Fitting a nanobody to a HicB-like antitoxin

This site mixes acidic side chains with hydrophobic ones, spread across strands, loops and helices. A binder has to cover the oily patches without burying a carboxylate that has no partner. The target is a HicB-like antitoxin domain-containing protein, from a toxin-antitoxin system. Every structure and binding effect here is computed, with nothing measured.

The target sequence: MKKKDTYIFPAIVTTESDGITITFPDLEGCITCAYSDDEIMKVSKEALGLHLYGLETDEEIEGKELIPVPSKLNDLKLEKNQATTLVEVYMPVIRQVLDNKSVKKTVTIPNWLDVQAKKYEINFSQLLQESIRNLLQL

The starting nanobody: QVQLQESGGGLVQAGGSLRLSCAVSGITSSIYQMYWYRQAPGKQRELVAIIFRGSRAFYADSAKGRFTISRDNTKNTVYLQMDNLKPEDTAVYYCNARDSFLKYWGQGTQVTVSS

The two are predicted to dock like this:
């Protein structure tokens, strides 16, 4: 069965006194948390993508469809402290990360910066990866 | 290499308590979410509790009011305190850690609750 590149699911955003809980009504167990509004989309995409990756894997093993059709926004019943949003994920990027494939990149940096980075034992590979993920909101 | 090691499982009578631990090693960045799952014989693996990157927690209905998830950041350890245990809590309990899209599993620890 051909895997889809893009999934869009509604999320329910529940605001409480100590934080924000994000759930996906169609995906049992797909739950995450944010502590500010500007984190909501990032953590929602991470949770959705990881959950769908697990379901795709289970579908291959079990040979049956496990990923449901998304609910429509208008069909969701919300409490007073809840809102909804659509969350989109692009699965090829997520699959590539989770396959743990690495490629080599060759970069140059000023010598003075290299000396400082080595003095503080900076892991260039890890820093680069974290910076890219943050920039792309992955 | 990140590794998770569960401990604290065992045999306990109904009504008793156990405290599970999940020690995290080999990580150089913060782990934002930690999970406890369980799987009983013949059943699907189910979520028990989540501790988010603060102290905030989420509990499945089967765990609410009886189980408490917590963490000790100085020891990089997550705990699941299980009180008023019932025979239906018998399962292998797994911890799971998530850092963005990176997901790590422990080996599991057996919890058996006798009637």

Numbering runs sequentially along each chain, without an antibody scheme. At the start, the binder's CDR2 loop lies against the target's Ile31, Thr32 and Cys33, with Arg53 and Arg56 reaching to nearby acids, while CDR3 meets the helices. Replacements are always in the binder, and each trial is built on and compared with the running best.

The first trial puts leucine in place of Gly54 and tryptophan in place of Phe58. From what the model says, this likely enhances binding. Glycine only grazes the target's Tyr35, whereas leucine has a side chain to rest against it. Tryptophan covers the target's Ile31, as phenylalanine did, with a broader ring. Either could help by burying more nonpolar surface, and both enter the running best.

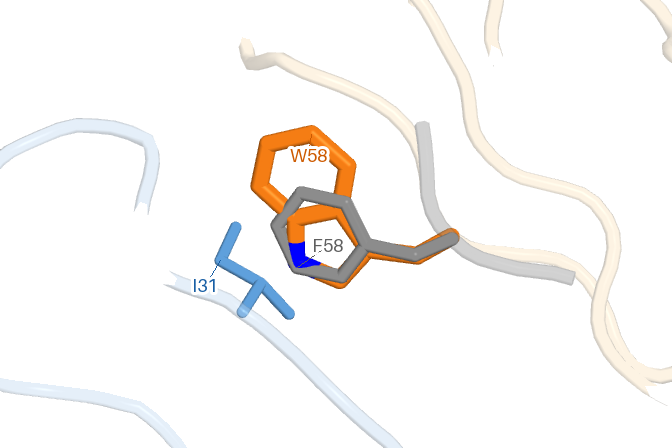
Tryptophan in place of Phe58 beside the target's Ile31, with the old side chain gray, the new one orange and the target blue. In every panel, a dashed line is a polar contact in that particular model; only those that persist from model to model count as bonds in the text.

Next come leucine in place of Ile50, glutamate in place of Arg56 and methionine in place of Phe101. These are expected to weaken the complex greatly, and are dropped. The model cannot place this variant reliably. Arg56 forms salt bridges with the target's Glu16 and Asp18, so repulsion from a glutamate is a plausible cause, though the hydrophobic replacements may contribute.

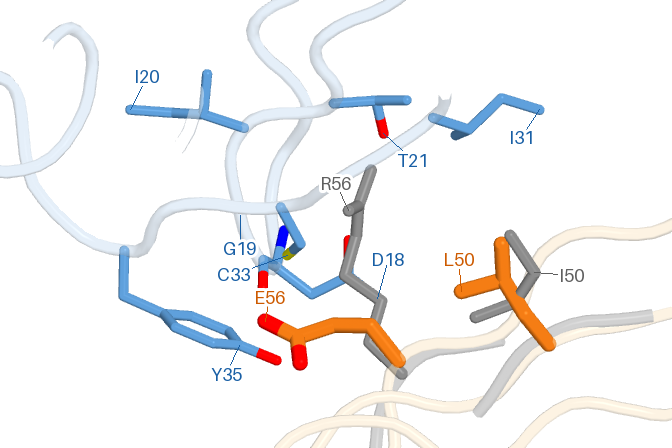
Glutamate in place of Arg56 and leucine in place of Ile50, laid onto the earlier pose near the target's Asp18, Thr21 and Ile31.

For phenylalanine in place of both Tyr32 and Tyr35, the predicted binding outlook is neutral. Position 32 has no lasting target contact with either ring, and position 35 just brushes the target's Ile31 before and after. The hydroxyls seem to add little in this design, and the running best stands.

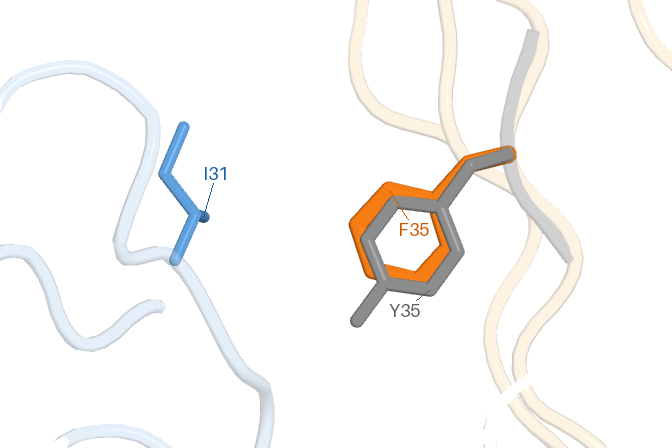
Phenylalanine in place of the binder's Tyr35, beside the target's Ile31.

With tyrosine in place of Ser30, leucine in place of Arg53 and valine in place of Leu102, the binder is predicted to grip far worse. No dependable pose emerges, and none is kept. Ser30 and Leu102 had little or no contact, but Arg53 lay against the target's Tyr35 and paired with its Glu39. Losing that charge is one suspect, and the added bulk at 30 is another.

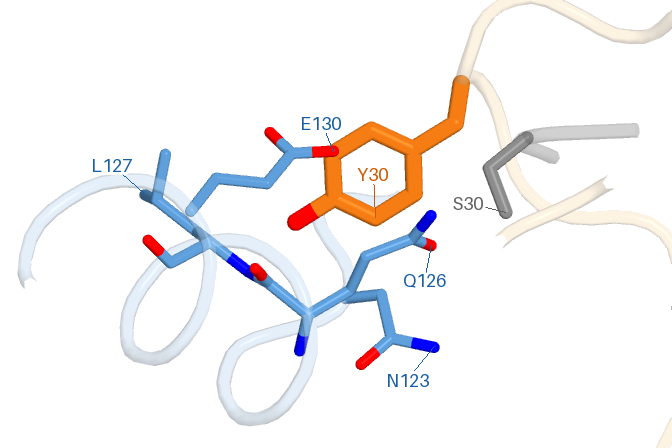
Tyrosine in place of Ser30, laid onto the earlier pose near the target's Asn123, Gln126, Leu127 and Glu130.

Another trial tries tyrosine in place of Phe52 and glutamine in place of Arg56. The model says this likely diminishes binding sharply, so both are discarded. Without a settled pose, only the old contacts offer clues. Phe52 sits on the target's Thr32 and Cys33, where a hydroxyl may not fit, and neutral glutamine cannot replace arginine's salt bridges.

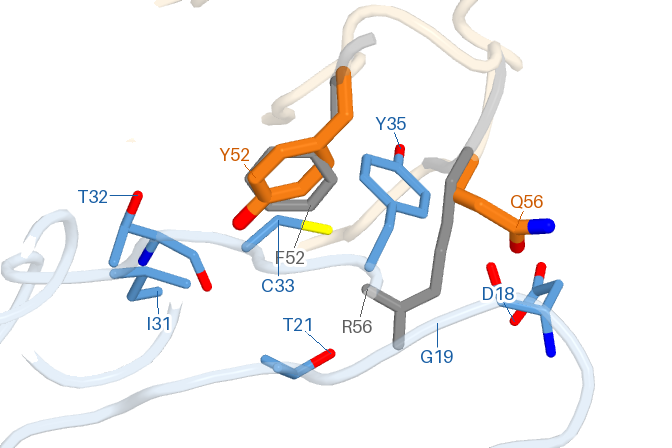
Tyrosine in place of Phe52 and glutamine in place of Arg56, laid onto the earlier pose near the target's Asp18, Thr32 and Cys33.

Serine in place of Arg56 and leucine in place of Phe101 are expected to weaken the complex severely. The pose is again uncertain, and the running best holds. Serine lacks both the charge and the length that arginine uses at the target's acidic loop. Leucine shrinks the side chain facing the target's Glu46 and Ile94, and this trial alone cannot separate the effects.

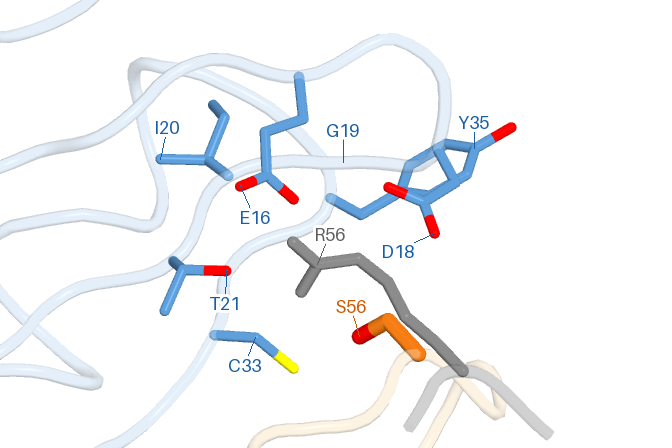
Serine in place of Arg56, with the target's Glu16, Asp18 and Thr21.

Pairing glycine in place of Ser100 with leucine in place of Phe101 gives a positive predicted outlook, and this becomes the running best. Leucine keeps the packing on the target's Glu46 and Ile94, while position 100 remains marginal. The contacts do not explain the gain, although glycine may let the loop settle more easily. Since leucine is acceptable here, serine at 56 looks like the main trouble in the previous trial.

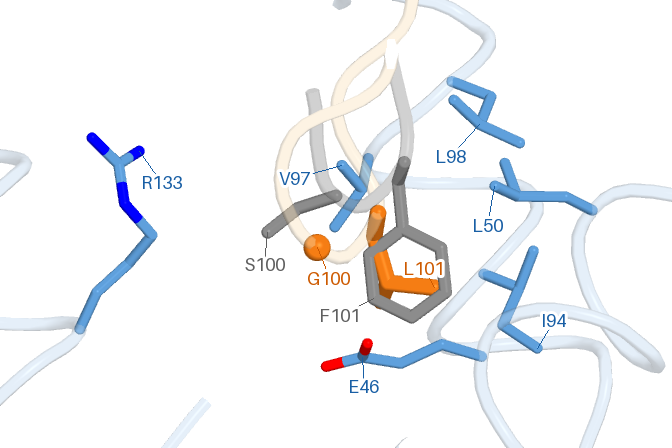
Glycine in place of Ser100 and leucine in place of Phe101, near the target's Glu46, Leu50 and Ile94.

With isoleucine in place of Arg53 and tryptophan in place of Leu101, the modelled grip is far worse, and neither stays. Isoleucine still touches the target's Tyr35, but the backbone hydrogen bond to it and the salt bridge to Glu39 disappear. The binder's Arg56 also loses contact with that tyrosine. Tryptophan meets the same partners as leucine, so the visible damage is in CDR2, though crowding at 101 remains possible.

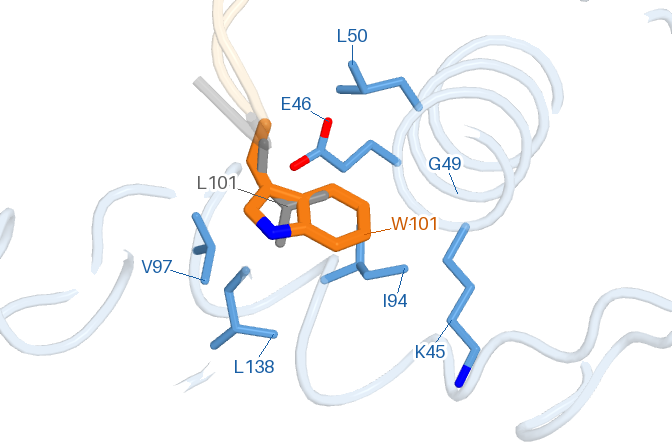
Tryptophan in place of Leu101, among the target's Glu46, Leu50 and Ile94.

Then come asparagine in place of Arg53, phenylalanine in place of Leu54 and lysine in place of Arg56. By the model's account they likely diminish binding, so the running best is unchanged. Lysine preserves the salt bridges at 56, and both other newcomers still lie on the target's Tyr35. But asparagine gives up the ion pair with the target's Glu39, and the binder's own Tyr35 loses a hydrogen bond it had formed to the target's Ile31 backbone. Either loss could matter.

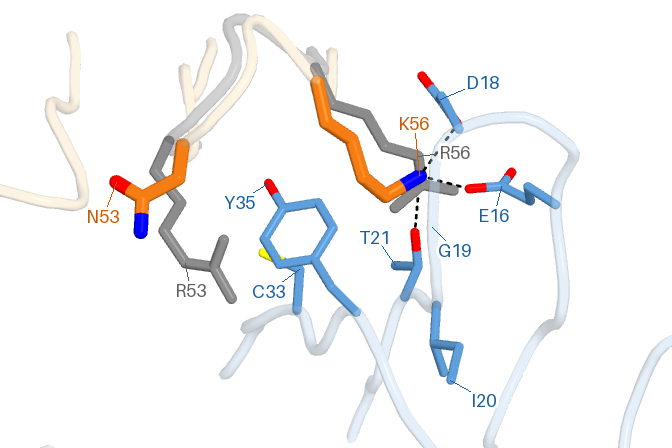
Asparagine in place of Arg53 and lysine in place of Arg56, near the target's Glu16, Asp18 and Tyr35.

Histidine in place of Arg56, along with arginine in place of Leu101, is expected to weaken the complex, and both are set aside. Histidine, mostly uncharged at neutral pH, hydrogen bonds to the target's Asp18 and Thr21 but makes no salt bridge. Arginine leaves the target's Glu46 and Ile94 for its Tyr53. The pose shifts and the binder's Leu47 comes off the target's Gly29, suggesting that local changes unsettle the wider fit.

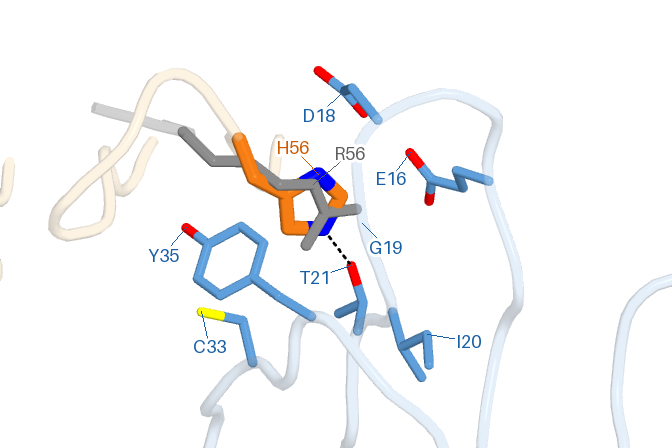
Histidine in place of Arg56, beside the target's Glu16, Asp18 and Thr21.

For tyrosine in place of both Phe52 and Arg53, the computed outlook is strongly negative. No trustworthy pose is found, and neither carries forward. Tyrosine at 53 cannot supply a charge for the target's Glu39, and adjacent phenol rings may crowd the strand around its Cys33.

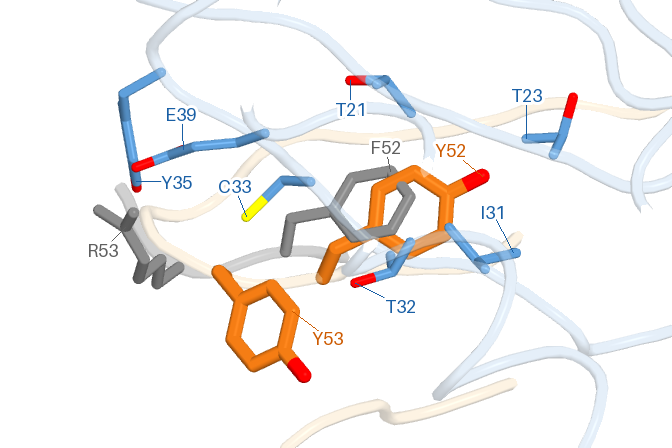
Tyrosine in place of Phe52 and Arg53, near the target's Thr32, Cys33, Tyr35 and Glu39.

With leucine in place of Phe52, phenylalanine in place of Leu102 and leucine in place of Lys103, the predicted grip is much worse, so the running best remains. New contacts do appear: position 52 adds the target's Ile31, and 102 presses on its Val97 and Arg133, while 103 stays on its Leu50. Yet the binder shifts, its Tyr35 and Arg53 lose hydrogen bonds, and its Arg56 stops packing on the target's Asp18. The extra packing apparently fails to pay for that disturbance.

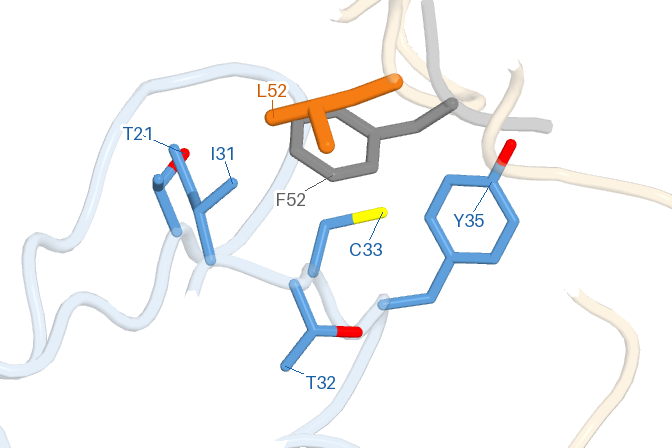
Leucine in place of Phe52, against the target's Ile31, Thr32 and Cys33.

Now consider valine in place of Met34 and lysine in place of Arg56. The model says they likely enhance binding, and both join the running best. Lysine retains the salt bridges to the target's Glu16 and Asp18, trading a hydrogen bond to the Ile20 backbone for packing on Thr21. The backbone hydrogen bond to the target's Tyr35 passes from the binder's Arg53 to Leu54. Position 34 has no steady target contact, so any effect there is presumably indirect. Lysine's earlier poor showing may reflect its companions.

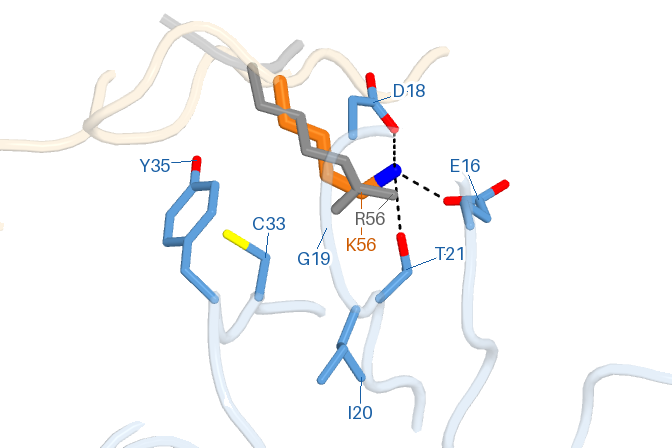
Lysine in place of Arg56, with the target's Glu16, Asp18 and Thr21.

Aspartate in place of Tyr35, tyrosine in place of Ile50 and leucine in place of Phe52 are expected to weaken the complex greatly. The model finds no convincing arrangement, and all are dropped. The original residues together cover the target's strand from Ile31 to Cys33. Short, charged aspartate probably cannot make tyrosine's hydrogen bond, and the other replacements reshape the hydrophobic surface beside it.

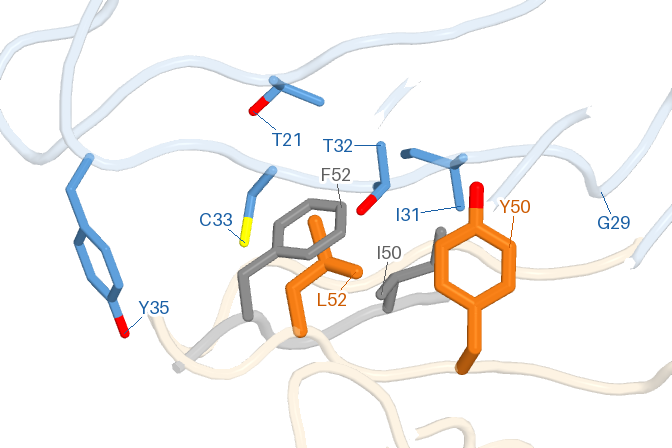
Tyrosine in place of Ile50 and leucine in place of Phe52, near the target's Ile31, Thr32 and Cys33.

For glycine in place of Ser29 and Ser55, plus serine in place of Lys103, the predicted outlook is positive, and all are kept. Neither glycine makes substantial contact, and serine still meets the target's Leu50. The binder's Gln33 gains a hydrogen bond to the target's Thr32, while its Lys56 loses those contacts it had with the target's Thr21 by hydrogen bonding and Tyr35 by packing. These changes offer no clear explanation for the gain.

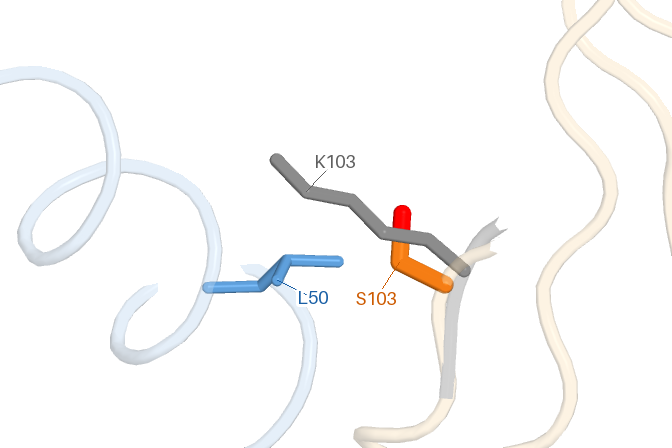
Serine in place of Lys103, beside the target's Leu50.

That design is the best overall, with a confidently modelled interface and predicted binding far better than the start.

Its sequence: QVQLQESGGGLVQAGGSLRLSCAVSGITGSIYQVYWYRQAPGKQRELVAIIFRLGKAWYADSAKGRFTISRDNTKNTVYLQMDNLKPEDTAVYYCNARDGLLSYWGQGTQVTVSS

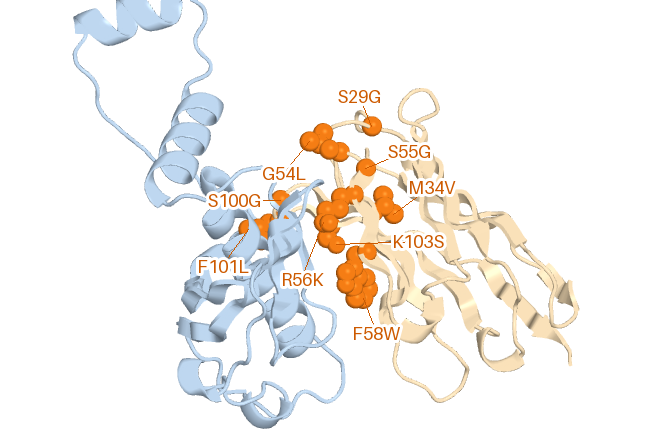
The final complex, with the target pale blue, the binder pale orange and side chains that differ from the start as orange spheres.

The predictions favor a binder with long, positive side chains at two positions: arginine at 53 for the target's Glu39, and lysine or arginine at 56 for its Glu16 and Asp18. Between these acids and the helices, they favor Ile50, Phe52 and Trp58 over the target's strand, with the binder's Gln33 and Tyr35 supplying hydrogen bonds and Leu54 resting on the target's Tyr35. On the helices, they favor a moderate hydrophobe such as leucine at 101, with Arg98 and a small residue at 103 against the target's Leu50.

They argue against removing either CDR2 charge, replacing Phe52 with tyrosine or leucine, or adding bulk that may displace the pose. Because every trial combines replacements, these preferences are inferences from recurring patterns.